Biochemist: The target is a carrier domain-containing protein from Actinomycetes: MTELTLTELTDILRECAGEDEALTDYEGDVGEAELESLGYDSLALMEAASRVKREYGVELSDGGLAEIRTLHQFVTAVNEHLASAAAGRAG

The starting antibody Fv, numbered sequentially along each chain, is: VH: EVQLEESGPELVRPGTSVKISCKASGYSFTYLYLGWVKQRPGHGFEWIGDISLYYGYTTNNEKFRGKAILTADTSSSTAYMQLSSLTSEDSAVYFCARKSYIIAGLDYWGQGTSVTVSS VL: DIVLTQAAFSNPVTLGASASISCRSSKSLLNIFGVSLLYWYLQKPGQSPQLLIYQASNRASGAPDRFSGSGSGTDFTLRISRVEAEDVGVYYCAQSDQGLLTFGGGTKLEIK

Here is the predicted structure of the unmutated complex.
Amino acid sequence: MTELTLTELTDILRECAGEDEALTDYEGDVGEAELESLGYDSLALMEAASRVKREYGVELSDGGLAEIRTLHQFVTAVNEHLASAAAGRAG
Amino acid sequence: EVQLEESGPELVRPGTSVKISCKASGYSFTYLYLGWVKQRPGHGFEWIGDISLYYGYTTNNEKFRGKAILTADTSSSTAYMQLSSLTSEDSAVYFCARKSYIIAGLDYWGQGTSVTVSS
Amino acid sequence: DIVLTQAAFSNPVTLGASASISCRSSKSLLNIFGVSLLYWYLQKPGQSPQLLIYQASNRASGAPDRFSGSGSGTDFTLRISRVEAEDVGVYYCAQSDQGLLTFGGGTKLEIK
Repeated sequence: MTELTLTELTDILRECAGEDEALTDYEGDVGEAELESLGYDSLALMEAASRVKREYGVELSDGGLAEIRTLHQFVTAVNEHLASAAAGRAG
Repeated sequence: EVQLEESGPELVRPGTSVKISCKASGYSFTYLYLGWVKQRPGHGFEWIGDISLYYGYTTNNEKFRGKAILTADTSSSTAYMQLSSLTSEDSAVYFCARKSYIIAGLDYWGQGTSVTVSS
Repeated sequence: DIVLTQAAFSNPVTLGASASISCRSSKSLLNIFGVSLLYWYLQKPGQSPQLLIYQASNRASGAPDRFSGSGSGTDFTLRISRVEAEDVGVYYCAQSDQGLLTFGGGTKLEIK
């Protein structure tokens, strides 16, 4: 698996926080969902980042984590790290 | 290679609208965010907002609410910014730049698009 | 809103000397992870900005090693060792806070 999808990230978050009814019942575009509004604090974000590291081999920087507020930003950050590793080999 | 190519200079009349573009090449589209920044002579830089090219999600500076609208066309790897109700204060160079979530900031910049609003 | 303050001009320097450029923030930029999201850009005449330093002290890819950044919280400094003619331009600090970016007014480097 070389790229994280929004669906995969959503599944990771549900596992980290248990079955969270806010995320499960979210009726809007889940990519725009703000993590704080769904009840995901900084500790939950760090736990999700740890699971992403184990499954995808990507470690997000503290600066990057500080700027992640939505699911689409989170998935973008992970995939940017993956693509950066690939681009380094191509170059 | 990472490249951002902006559309050419615009000379426009007050009260009209203009739409400028930024075409991205040289990297994966799915993780690309583009920011827009205004530079007026002698005034430094003002951040307008950014957009996810694939998803279309935006973050916008409240100061530019109603002035600037950010859109994207995924099929052409192009972001757009439309400026409306133009006045002389909108005369500036407008840059697009990639927002990286590795550095949490803007790392690669386009060449800039000059917009001149004259009566 | 966070305001970044820079002097409009640096003290003139001779080629090969060191230069320092300061940036002061109206609020502490230190986040809960202990990182200050403070950036330095160079805009050479007629060119687009070029990233030199990110997150206060990390040198960007492609930036010469004579550029270094320091500081935390509210006071930040860009240092240029062995100034070269190609370093002429305007230096801007910038910061990010919850995705909202602001820029300093810029400091023009002068070589005498």

Structural biologist: Every structure and change in binding here is a computed prediction, unconfirmed by measurement.

Biochemist: The first candidate combines VH Y33E and VL D97E. Claim: it binds better than the starting design. Agree or disagree?

Structural biologist: Agree, it is predicted to bind better, and it becomes the parent. VH Y33 lies against target H72 and T76 and hydrogen-bonds to H72, whereas glutamate only grazes Q73 and T76. VL E97 has no stable contact. Elsewhere some bonds disappear, but VH T59 gains a hydrogen bond to target Q73 and VH Y101 reaches I68, so the benefit may be indirect.

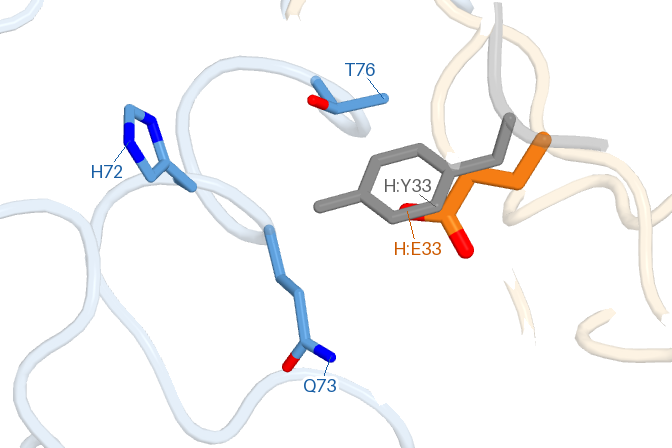
VH Y33E, with the old side chain gray, the new one orange, and target H72, Q73 and T76 blue. Here and below, any dashes link polar atoms that lie close in one sampled model; the text follows the consensus of the predictions, so the two can differ.

Biochemist: Do VH Y57F, VH Y101F and VL S96Y give better affinity than the parent has?

Structural biologist: No, far poorer predicted affinity. VH F57 leaves target H72, VH F101 loses E67 and I68, and VL Y96 gives up serine's hydrogen bond to E67, perhaps because the ring is too bulky there. Any of these losses could matter.

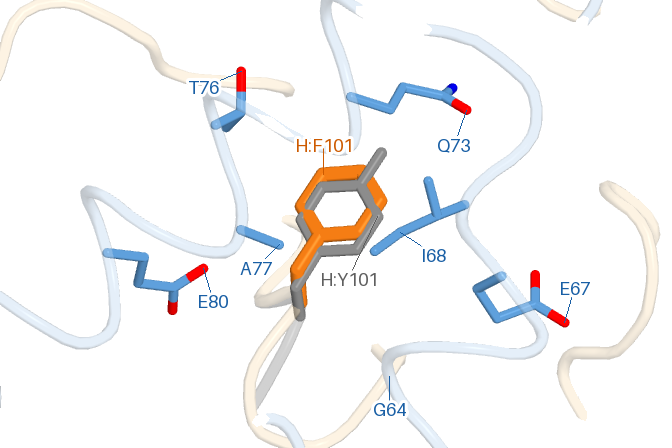
VH Y101F beside target E67, I68, Q73, T76, A77 and E80.

Biochemist: Judge VH Y31F with VH S100R: does binding drop?

Structural biologist: Yes, it drops in the prediction. Lacking the hydroxyl, VH F31 loses the hydrogen bond to target E3, and its contact with A83 also goes. VH R100 trades serine's hydrogen bond to target E80 for a salt bridge, which apparently does not compensate.

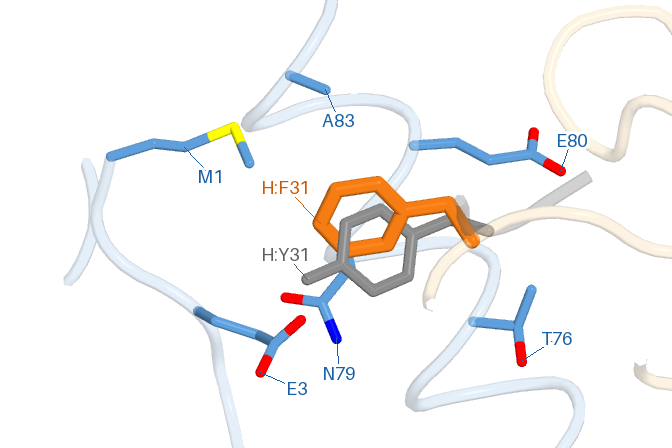
VH Y31F near target E3, N79 and A83.

Biochemist: Gain, loss or no change from VH Y57D and VL N96 in place of serine, that is, S96N?

Structural biologist: A predicted gain, and both carry forward. In CDR-H2, VH Y57 simply rests against target H72; aspartate adds a hydrogen bond to it, though it sits near the like-charged E32. VL N96 preserves the bond to target E67, and VH F29 now meets T76, N79 and E80. These additions may outweigh the repulsion, but neither replacement is tested alone.

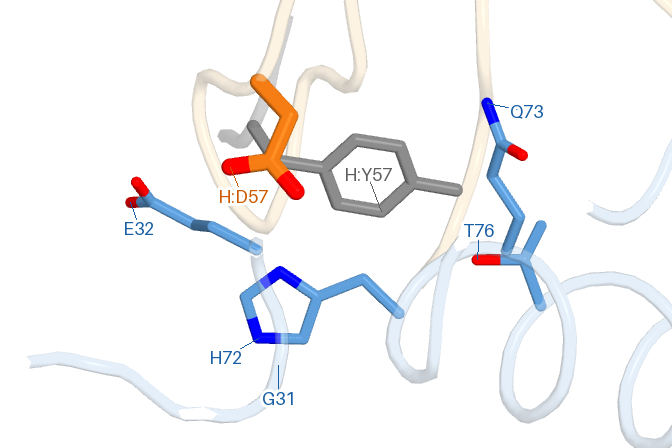
VH Y57D with target G31, E32 and H72.

Biochemist: How do VL I32V and VL Q98R alter the interaction?

Structural biologist: They leave the modelled interaction about the same, so the parent stays. VL I32 has no lasting contact, and valine only brushes target S42. VL position 98 bonds to target R69 through backbone with either residue, which may explain the indifference.

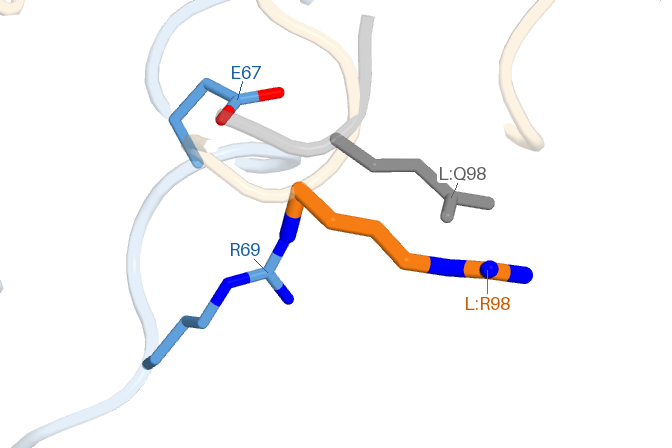
VL Q98R beside target E67 and R69.

Biochemist: Suppose I claim that VH S100P, Y101H and A104L make a better binder. Do you agree?

Structural biologist: I disagree; it is predicted to bind far worse. In the parent's CDR-H3, VH S100 bonds to target E80, VH Y101 spans E67 to E80, and VH A104 sits against G63 and E67. The candidate has no reliable pose, so contacts cannot explain the result, though proline could distort the loop.

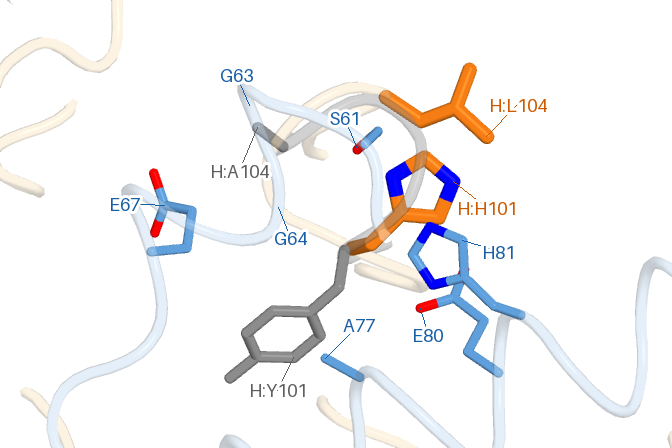
VH Y101H and A104L laid onto the parent's pose, near target G63, E67, A77 and E80.

Biochemist: Is affinity better with VH D57H, VH R98K and VL L37V?

Structural biologist: No, computed affinity is poorer. VH H57 keeps the bond to target H72 and adds others to D29 and E32, while VH K98 turns a faint E80 contact into a salt bridge. VL V37 loses only a light touch on target G63. Those changes hardly explain the decline; possibly it comes from VH F29 leaving target T76 and N79, and VH Y101 losing its backbone bond to S61.

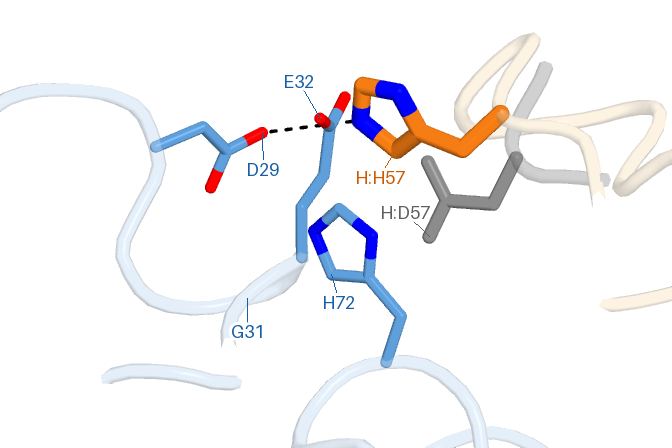
VH D57H among target D29, E32 and H72.

Biochemist: Take VH Y31L, R98I and I102T. Does binding fall?

Structural biologist: Yes, predicted binding falls sharply. VH Y31 contacts target E3, V75, T76 and N79, but leucine retains only N79. VH I98 loses a marginal E80 contact. VH T102 hydrogen-bonds to target E80 and H81, yet gives up isoleucine's packing there and the backbone bond to S61. Polar bonds may be a poor exchange for that covered surface.

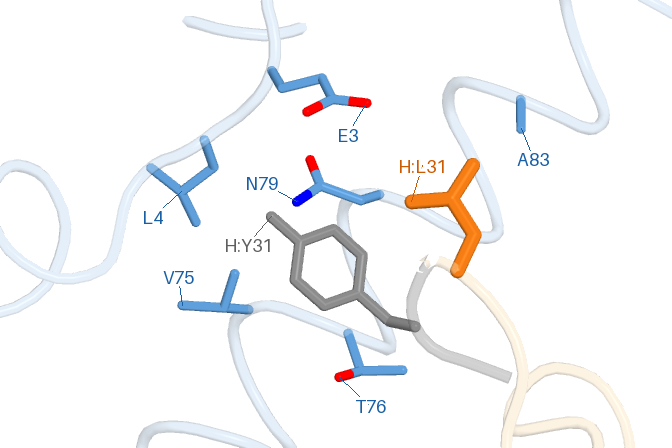
VH Y31L with target E3, V75, T76 and N79.

Biochemist: VH A104I with VL F33R: gain, loss or no change?

Structural biologist: A large predicted loss. In the parent, VH A104 fits against target G63 and E67, and VL F33 covers M46, D62 and L65. No dependable pose emerges, so crowding by isoleucine and a charge on a partly hydrophobic patch are only plausible causes.

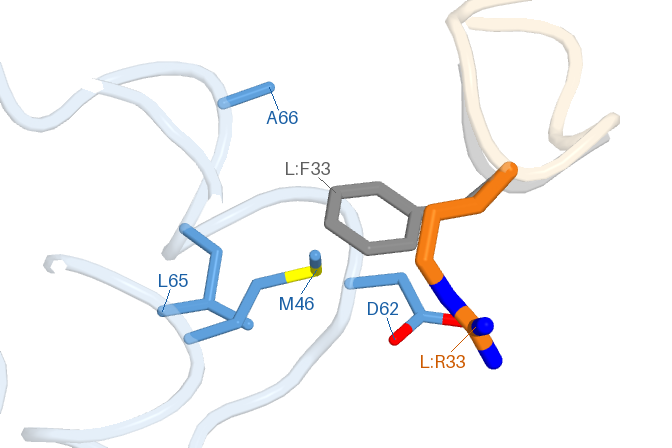
VL F33R laid onto the parent's pose, by target M46, D62, L65 and A66.

Biochemist: What do VL N96S, E97D and Q98R do to the interaction?

Structural biologist: The modelled interaction is enhanced, making this the parent. VL S96 and D97 restore starting residues: serine keeps the hydrogen bond to target E67, and aspartate just reaches it. VL R98 retains the backbone bond to target R69. Nearby, VL L37 and G99 engage target E67, and VL V35 meets D62. The light chain may seat better, though no single replacement earns the credit.

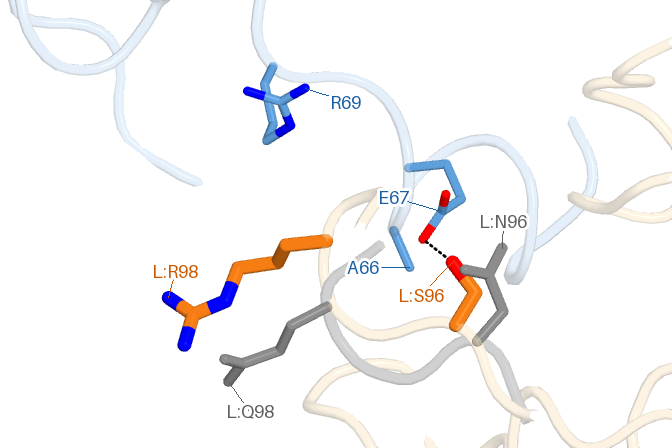
VL Q98R and N96S beside target A66, E67 and R69.

Biochemist: Agree or disagree: VH S100W, VL V35K and VL S96T improve on the parent?

Structural biologist: Disagree; it is expected to bind far worse. VH W100 loses serine's hydrogen bond to target E80, whereas VL K35 still touches D62 and VL T96 still bonds to E67. The salt bridge from VH K99 to target E67 also breaks, suggesting that tryptophan displaces CDR-H3.

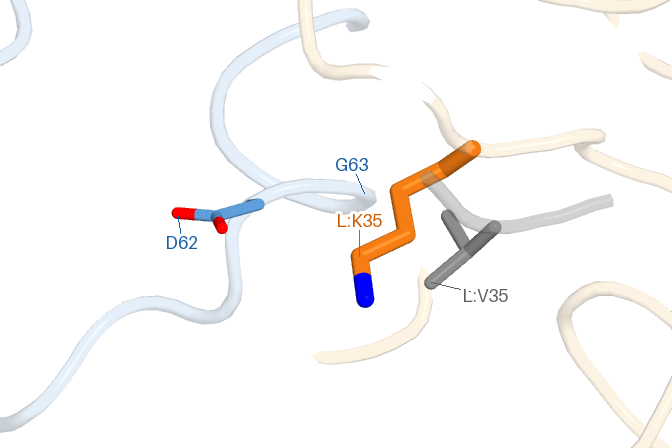
VL V35K next to target D62 and G63.

Biochemist: Do VH Y55H, VH I102P and VL L37R raise affinity?

Structural biologist: No, predicted affinity is much poorer. The parent sets VH Y55 against target H72, VH I102 against E80 and H81, and VL L37 against E67. Proline might disrupt the backbone bond from VH position 102 to target S61, but without a trustworthy pose that is conjecture.

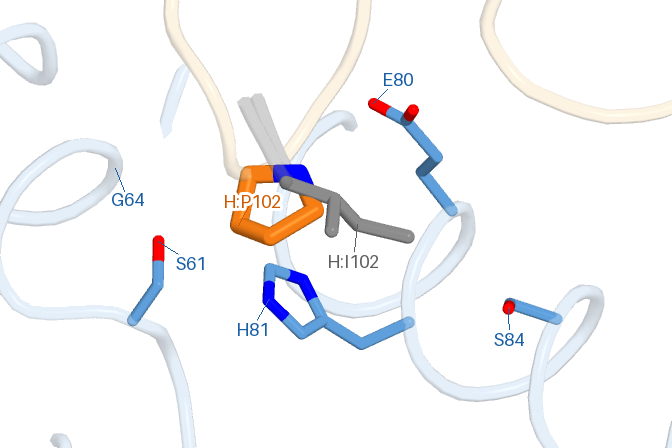
VH I102P laid onto the parent's pose, near target S61, E80 and H81.

Biochemist: Consider VH Y55D, VH Y101F and VL R98N. Does binding drop?

Structural biologist: Yes, steeply, by prediction. These replacements alter the parent's partners for target H72, the E67 to E80 stretch and R69, respectively. The candidate cannot be placed with confidence, leaving the cause unresolved.

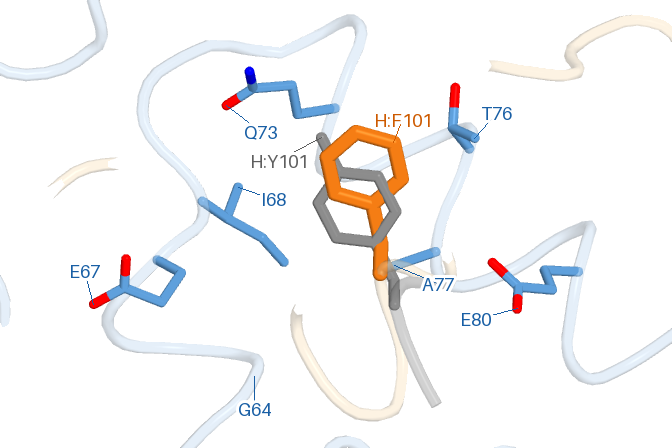
VH Y101F with target E67, I68, Q73 and A77.

Biochemist: Is VH Y101N plus VL D97E a gain, a loss or neither?

Structural biologist: A large computed loss. VH N101 keeps target A77 and the backbone bond to E80, but loses E67, I68, Q73, T76 and the S61 bond. VH K99 and VL S96 also release target E67. VL position 97 only skims E67 either way, so the missing ring is the likelier cause.

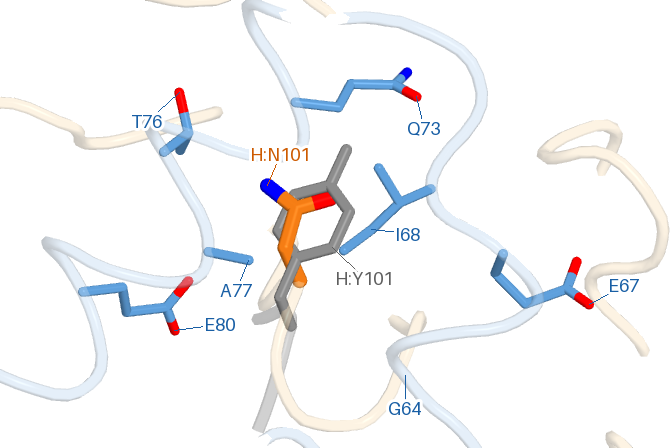
VH Y101N among target E67, I68, Q73, T76, A77 and E80.

Biochemist: How does the interaction respond to VH T59F, VH A104L and VL F33I?

Structural biologist: It is diminished in the model. VH F59 firms up a slight contact with target R69, and VH L104 adds G64 to G63. However, VL I33 loses target M46 and L65, hydrophobic partners that seem to suit phenylalanine, while VH K99 and Y101 lose their hold on E67.

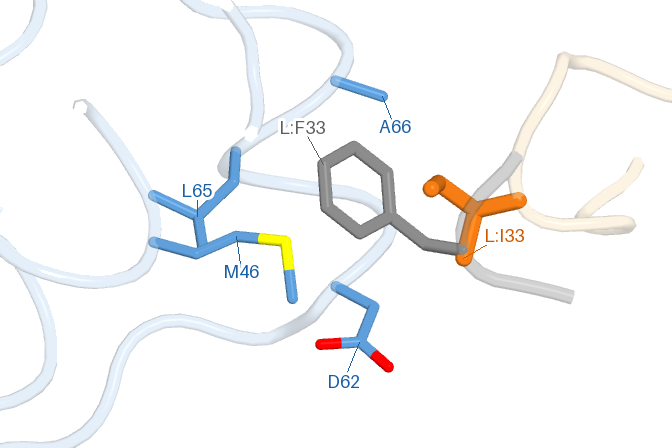
VL F33I beside target M46, D62, L65 and A66.

Biochemist: Claim: VH Y55D, Y101F and A104G make a better binder than the parent. Agreed?

Structural biologist: No; it is predicted to bind far worse. It removes the ring facing target H72, the hydroxyl of VH Y101 and the methyl facing target G63. With no credible pose, their effects cannot be separated.

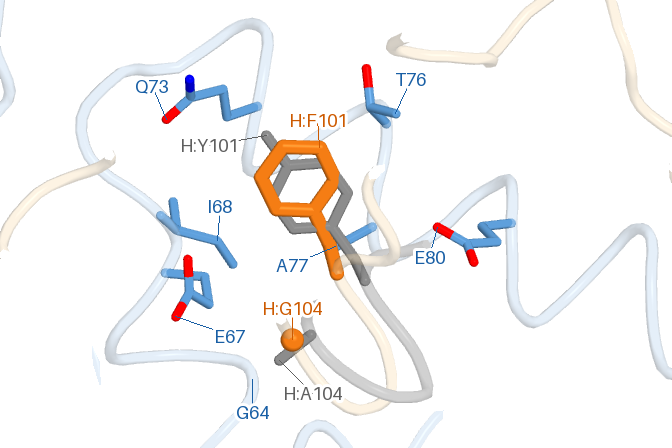
VH Y101F and A104G near target G64, E67, Q73 and E80.

Biochemist: Which design is best overall?

Structural biologist: The one carrying VH Y33E, VH Y57D and VL Q98R, predicted to bind far better than the start, with a confidently modelled interface: VH: EVQLEESGPELVRPGTSVKISCKASGYSFTYLELGWVKQRPGHGFEWIGDISLYYGDTTNNEKFRGKAILTADTSSSTAYMQLSSLTSEDSAVYFCARKSYIIAGLDYWGQGTSVTVSS VL: DIVLTQAAFSNPVTLGASASISCRSSKSLLNIFGVSLLYWYLQKPGQSPQLLIYQASNRASGAPDRFSGSGSGTDFTLRISRVEAEDVGVYYCAQSDRGLLTFGGGTKLEIK

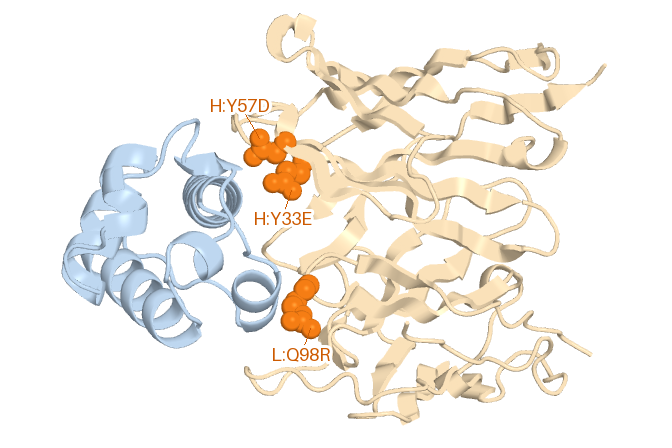
The whole final complex, with the target pale blue, the binder pale orange and side chains differing from the start as orange spheres.

Biochemist: What does this target want from a binder?

Structural biologist: The predictions favor an intact CDR-H3: positive VH K99 for target E67, small polar VH S100 for E80, tyrosine at VH 101 across I68, Q73, T76 and A77, hydrophobic VH I102 against E80 and H81, and small VH A104 by G63. Around it, they favor aromatic VH Y31 over target V75 and N79, VL F33 over M46 and L65, and a compact hydrogen-bonding residue at VL 96 for E67. They also favor the combination of VH E33 by target T76 with VH Y55 and D57 at H72.

They argue against prolines in CDR-H3, bulk at VH 100 or 104, and replacing VH Y31, VH Y101 or VL F33, although those replacements always come with others. Extra salt bridges to target E80 do not rescue predicted binding when existing contacts are lost.